The target is a nucleotidyltransferase domain-containing protein from the Bacteroidota/Chlorobiota group.

Target sequence: MDQAAVLEIVHRYAEAIREKFEFNRLFLFGSYAKGSFHEDSDIDIAVVFSDFDNALYMQWELMRLRRDLDIRIEPHPFRERDFEVSNPLVHEILQSGLEIKAEKVQH

Starting nanobody, numbered sequentially along the chain: QVQLVESGGGVVQPGRSLRLSCAASGSISSINLIGWYRQAPGKQRELVASILIRNDTTNYADSVKGRFTISRDNSKNTMYLQMNSLKPEDTAVYYCYALTFRFTGNELIFGSKYWGQGTQVTVSS

Predicted complex (target, then binder):
Amino acid sequence: MDQAAVLEIVHRYAEAIREKFEFNRLFLFGSYAKGSFHEDSDIDIAVVFSDFDNALYMQWELMRLRRDLDIRIEPHPFRERDFEVSNPLVHEILQSGLEIKAEKVQH
Amino acid sequence: QVQLVESGGGVVQPGRSLRLSCAASGSISSINLIGWYRQAPGKQRELVASILIRNDTTNYADSVKGRFTISRDNSKNTMYLQMNSLKPEDTAVYYCYALTFRFTGNELIFGSKYWGQGTQVTVSS
Repeated sequence: MDQAAVLEIVHRYAEAIREKFEFNRLFLFGSYAKGSFHEDSDIDIAVVFSDFDNALYMQWELMRLRRDLDIRIEPHPFRERDFEVSNPLVHEILQSGLEIKAEKVQH
Repeated sequence: QVQLVESGGGVVQPGRSLRLSCAASGSISSINLIGWYRQAPGKQRELVASILIRNDTTNYADSVKGRFTISRDNSKNTMYLQMNSLKPEDTAVYYCYALTFRFTGNELIFGSKYWGQGTQVTVSS
């Protein structure tokens, strides 16, 4: 899969999440963000929410939403309070990830 | 603002070919991805093919791979969908769409999604 397909997949995934949940930030990270991907690479997507009641439910919903798009999507939900550079994964996301935004900031 | 106008739809027998065109006008320098969706009666709109403007990288739905080819002509701001070996299952309204986005620092900012009016393709025996 090439970069064009990944960007379109990420856009569609972000739209699918926003139809059901409000989130603050969304990042593409890992090999696709760094350009070191291969055809079997996961599409690592971090989604930062203000909060959520149940982490297992949120993970399950994000995994369910990928089924209509691409099974290589690997979602990583975070609460805003846990999205800090002291977490090594968050440090990677902020260091080399690509933040996905919409031109108009609406939830 | 971007305007998209499709043409080339029609009624054909199975196994025949059609070529759809999509002419883009307006603020077209901001378009980064352009392509085709289709919607059959009673079904959801689905991706058919897309092309990334910066490097002409293409993406196809599995159902059309090997039969459909997307291409574009920069000098005419026109995108094409060559549809070969048409089947009754290809019957749908075909929509041209365009997606704007830009990079700024470590951010990818999606702008707007634009749709054409649609062109009917009917494949019947």

Every structure and every effect on binding described here comes from computation rather than experiment.

## Round 1: N106H

The CDR3 swap N106H is predicted to boost binding. The starting nanobody cannot be placed reliably on the target, whereas the variant docks with its H106 backbone hydrogen-bonded to that of target E99. A main-chain bond does not itself explain the preference for histidine. This variant becomes the reference, the best design so far, on which further swaps are made.

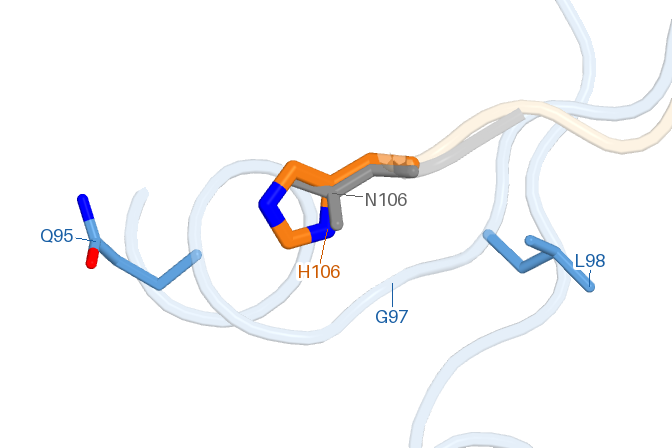
N106H is shown with target Q95, G97 and L98, the old side chain in gray, the new in orange and target residues in blue. Here and below, any dashes link polar atoms that lie close in one sampled model; a bond that most other predictions lack is treated as absent in the text.

## Round 2: E107G

Next door, E107G is expected to reduce affinity sharply. Binder E107 packs against target K101 and forms a salt bridge with it, despite the like charge of nearby target E99. Glycine leaves no dependable pose, plausibly because it removes that pairing and loosens the backbone. The reference stays.

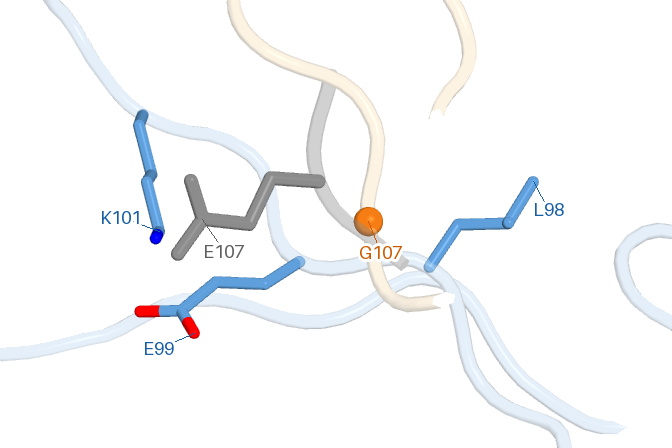
E107G appears beside target L98, E99 and K101.

## Round 3: N59R/F110D

Combining N59R in CDR2 with F110D in CDR3 brings a large predicted loss. In the reference, N59 rests on the target's helical A4 and A5, while F110 packs against target H11 and I100 and makes backbone hydrogen bonds with K101 and E103. Charged side chains may suit either site poorly, but the variant's placement is uncertain. Neither swap is kept.

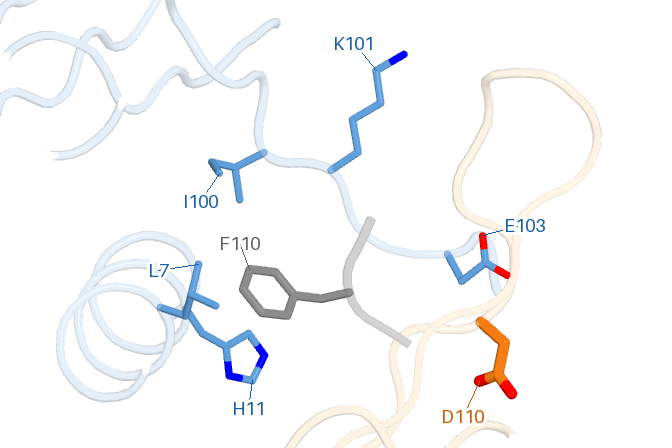
F110D, overlaid on the earlier design's pose, is shown with target L7, H11, I100, K101 and E103.

## Round 4: T58D/N59L

The CDR2 variant T58D/N59L is expected to be a much weaker binder and is dropped. Binder T58 grazes target D2, so aspartate could introduce repulsion, while leucine replaces the polar amide beside target A4 and A5. Without a settled pose, either explanation is tentative.

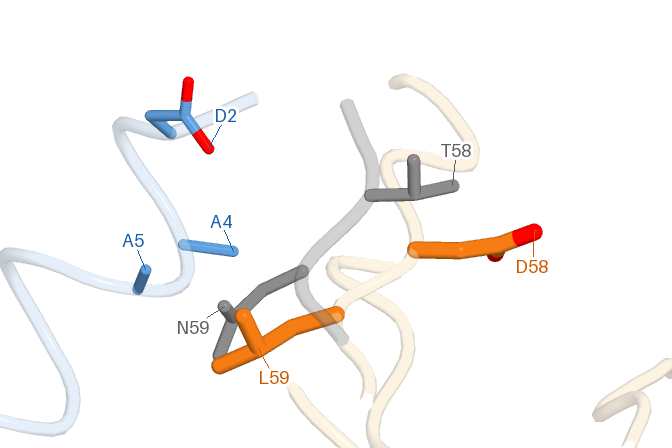
T58D/N59L is drawn with target D2, A4 and A5.

## Round 5: F110I/K113R

In CDR3, F110I/K113R is predicted to diminish binding greatly. Isoleucine removes the ring lying against target H11 and I100, whereas arginine retains the charge that pairs binder K113 with target E15. The ring seems the likelier loss, though the swaps are not separated and no reliable complex emerges. Both are discarded.

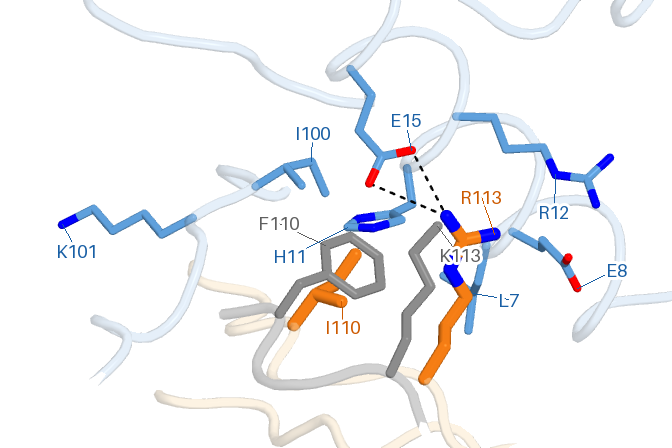
F110I/K113R appears with target L7, E8, H11, R12, E15, I100 and K101.

## Round 6: L99A/E107D

Shortening two CDR3 side chains through L99A/E107D gives a steep predicted loss, so the reference holds. The variant has no clear binding mode. Alanine may fail to cover target H11 as binder L99 does, and aspartate, though still acidic, may reach target K101 less easily.

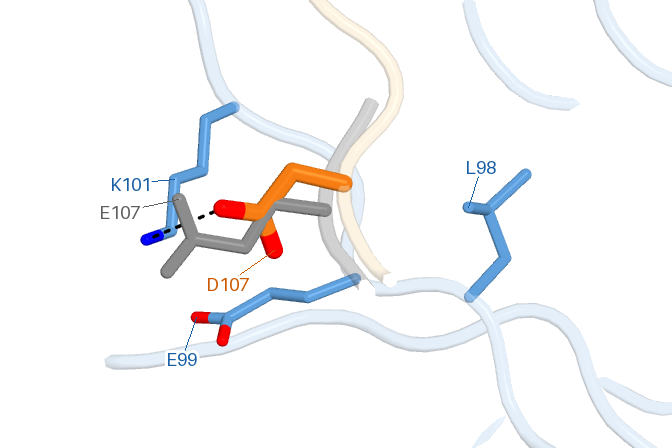
E107D is shown beside target L98, E99 and K101.

## Round 7: L33I/F103P

L33I in CDR1, paired with F103P in CDR3, is expected to reduce affinity and is set aside. The reference lays L33 against target A4 and F103 against the target's strand residue L98. The variant docks ambiguously, perhaps because isoleucine branches differently, or because proline removes an aromatic surface and constrains the loop.

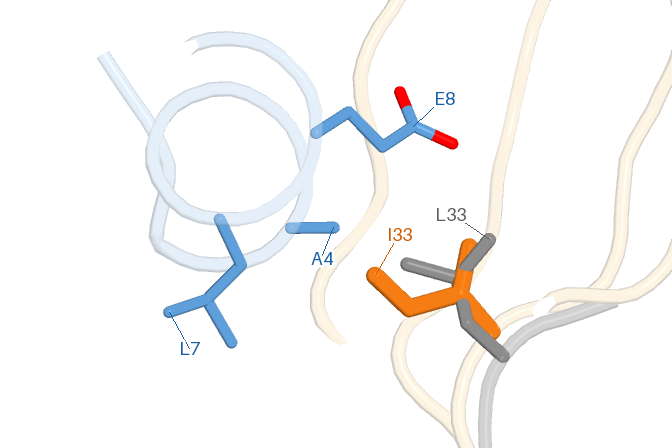
L33I is drawn with target A4, L7 and E8.

## Round 8: E107S/L108N

With E107S/L108N in CDR3, the nanobody is expected to be a far weaker binder. Serine cannot keep the salt bridge to target K101. Binder L108 packs against target L98 and I100 while its backbone pairs with E99 and K101, and polar asparagine probably fits that hydrophobic patch badly. No convincing pose remains, and the reference is unchanged.

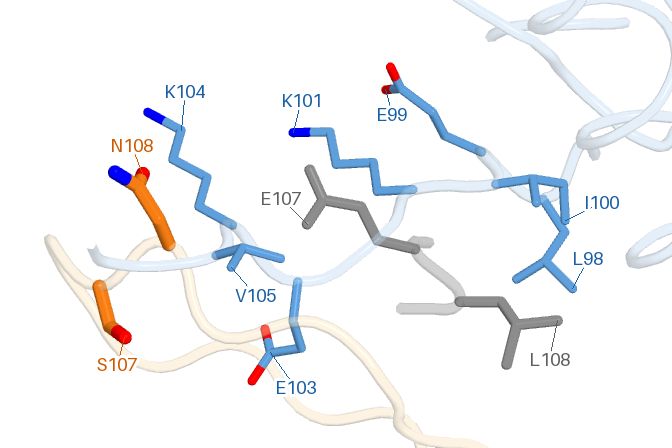
E107S/L108N, overlaid on the earlier design's pose, appears with target L98, E99, I100, K101, E103, K104 and V105.

## Round 9: S112P

S112P, farther along CDR3, yields a predicted gain and enters the reference. Serine has no consistent target contact, and proline only brushes target E103, while binder N59 loses its packing against target A4. These contacts hardly explain the gain; proline may instead stiffen the loop in a useful shape.

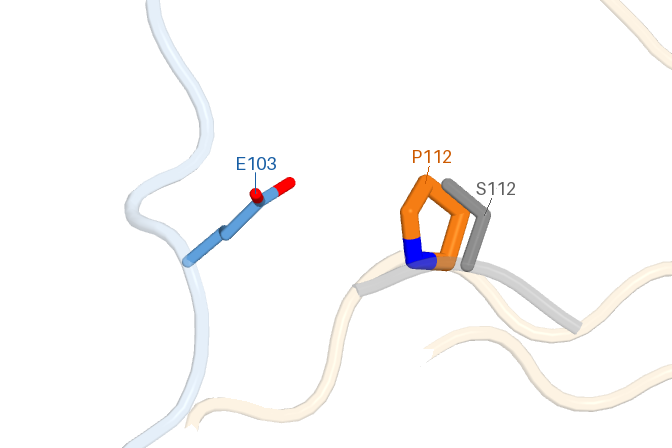
S112P is shown near target E103.

## Round 10: L33F/N55Q

The pair L33F/N55Q, spanning CDR1 and CDR2, is predicted to diminish binding and is not retained. Phenylalanine reaches target E8 as well as A4, while glutamine gives up a faint contact with target Q3. Binder L52 gains packing on target L7, and binder N59 replaces T57 against target D2. Added contacts evidently need not improve a design, and the cause of the loss is unclear.

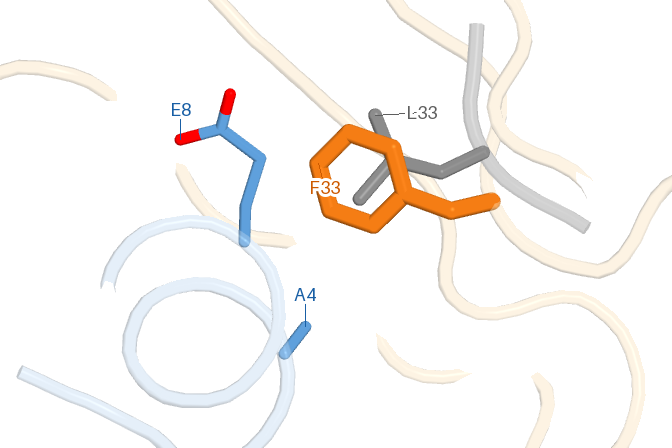
L33F appears beside target A4 and E8.

## Round 11: F103L/F110I

Replacing two CDR3 rings through F103L/F110I is expected to reduce affinity severely, leaving the reference in place. Binder F103 covers target L98, and F110 covers target H11 and I100. Both replacements are hydrophobic, yet the pose becomes uncertain, suggesting that size or shape matters. F110I recurs from round 5, again with a partner that could be responsible.

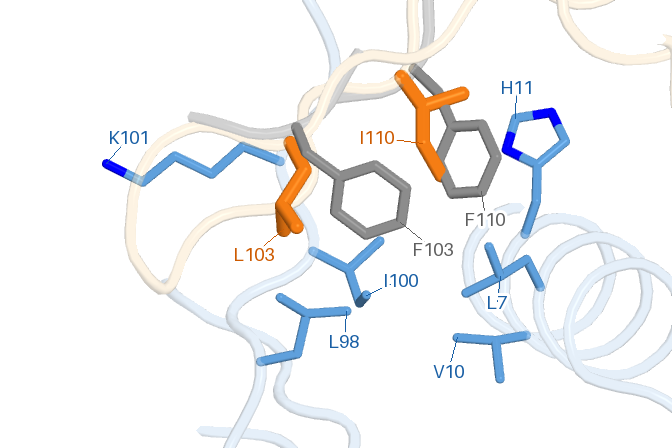
F103L/F110I is drawn with target L7, V10, H11, L98, I100 and K101.

## Round 12: Y97F/L99V

Y97F/L99V, at the start of CDR3, produces a large predicted loss and is discarded. Phenylalanine lacks the hydroxyl through which binder Y97 hydrogen-bonds to target E8, and valine has less reach toward target H11. Shortening L99 echoes round 6, but this variant cannot be positioned reliably and neither swap is isolated.

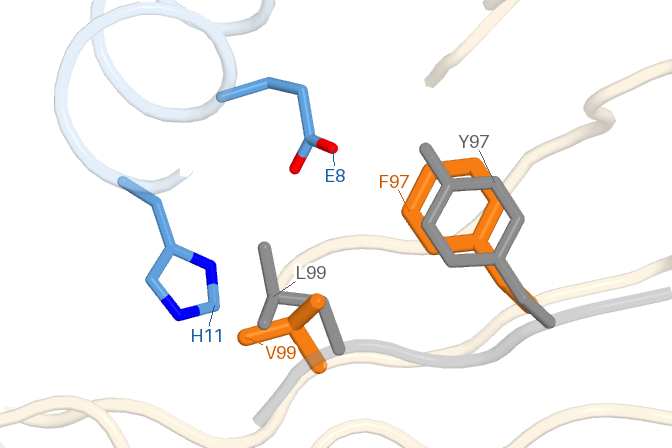
Y97F/L99V is shown with target E8 and H11.

## Round 13: F101L

The single CDR3 swap F101L is predicted to diminish binding. Phenylalanine sits against L7 on the target helix, whereas leucine only skims it. The larger ring probably fills this space better, and the reference keeps it.

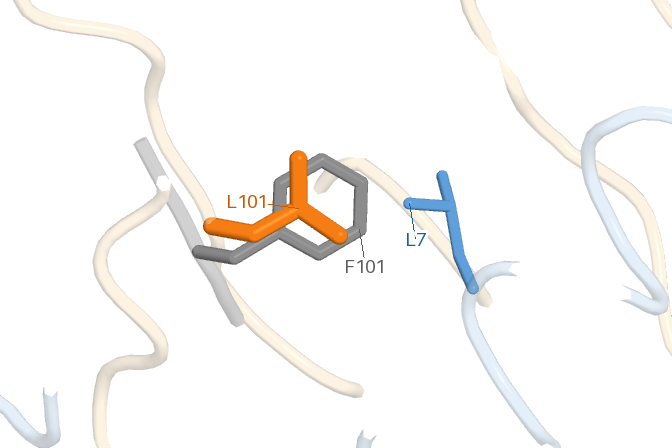
F101L appears next to target L7.

## Round 14: N32G/R54S

Together, N32G in CDR1 and R54S in CDR2 are expected to enhance affinity, and both are carried forward. Neither position steadily touches the target before or after, and binder T57 loses its packing against target D2. The contacts offer no explanation, although loop geometry or overall charge could contribute.

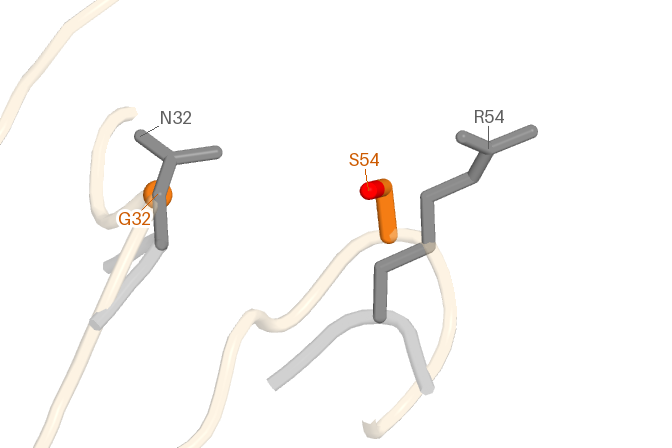
N32G/R54S is shown with no target residue close enough to draw.

## Round 15: T57N/H106R

T57N/H106R is expected to make a stronger binder and becomes the reference. In CDR2, threonine's glancing contact with target A4 gives way to an asparagine that packs against D2 and Q3 and hydrogen-bonds to the backbone of Q3 and A4. An amide suits such exposed groups at a helix's start. In CDR3, arginine preserves the backbone bond to target E99 and adds packing against S96. Either swap, or both, may help.

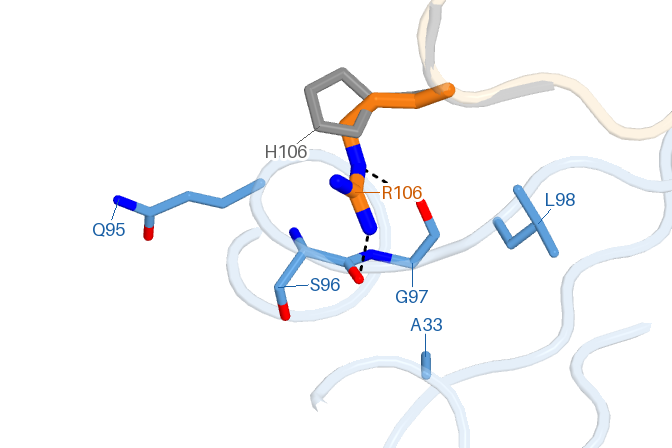
H106R is drawn with target A33, Q95, S96, G97 and L98.

## Round 16: S50L/Y97V

S50L in CDR2 with Y97V in CDR3 is predicted to boost binding, and both are kept. Leucine packs against target A4 and E8, which serine scarcely reaches, while valine surrenders tyrosine's packing and hydrogen bond with E8. Binder L33 gains contact with target L7, binder N59 packs and hydrogen-bonds with target D2, and binder K113 loses its salt bridge to target E15. Better packing along the helix may outweigh the lost polar contacts, though neither swap can be credited alone.

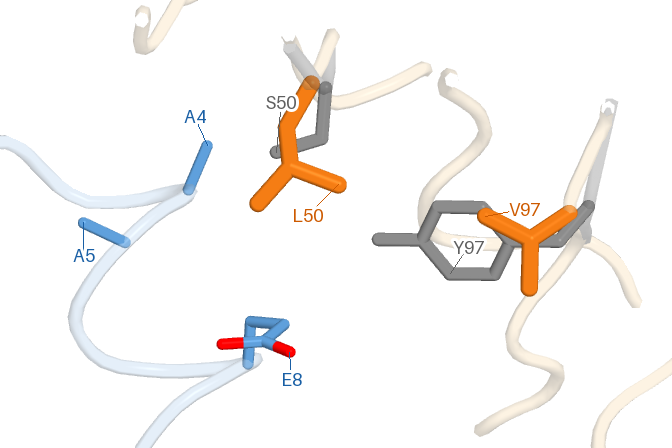
S50L/Y97V appears with target A4, A5 and E8.

## What the target wants

The best design carries N32G/S50L/R54S/T57N/Y97V/N106R/S112P. It has a confidently modelled interface and is expected to be a far stronger binder than the starting nanobody.

Final sequence: QVQLVESGGGVVQPGRSLRLSCAASGSISSIGLIGWYRQAPGKQRELVALILISNDNTNYADSVKGRFTISRDNSKNTMYLQMNSLKPEDTAVYYCVALTFRFTGRELIFGPKYWGQGTQVTVSS

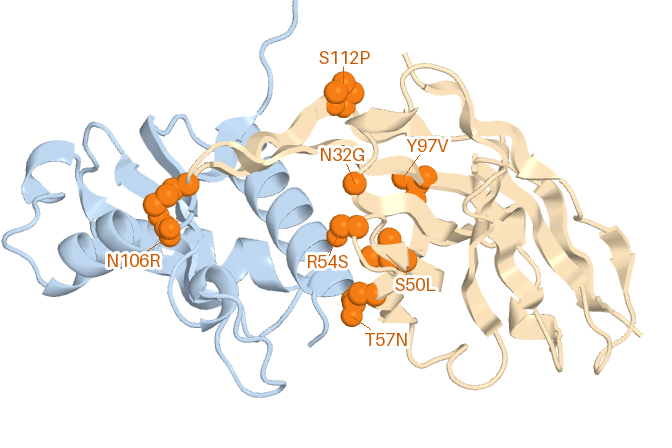
The final complex shows the target in pale blue, the binder in pale orange and side chains differing from the start as orange spheres.

The predictions favor a CDR3 that runs alongside the target's strand, with the backbones of binder R106, L108 and F110 bonded to target E99, K101 and E103. Large hydrophobic side chains at binder 103, 108 and 110 cover target L98, I100 and the adjoining helix. Complementary charges flank them, binder E107 meeting target K101 and binder R102 meeting target E103.

Along the helix, they favor leucines at binder 33, 50, 52 and 99 and phenylalanine at 101, covering target Q3, A4, L7, E8 and H11. Binder framework residue Y37 hydrogen-bonds to target E8, and asparagines at binder 55, 57 and 59 supply polar partners for target D2 through A4. Proline is preferred to serine at binder 112.

The predictions argue against glycine at binder 107 and leucine at 101. Less directly, since the evidence comes from paired swaps, they discourage shortening L99, removing the rings of F103 or F110, making L108 polar, or replacing L33 or N59. Some polar contacts can be traded away: the best design does without both Y97's hydrogen bond and K113's salt bridge.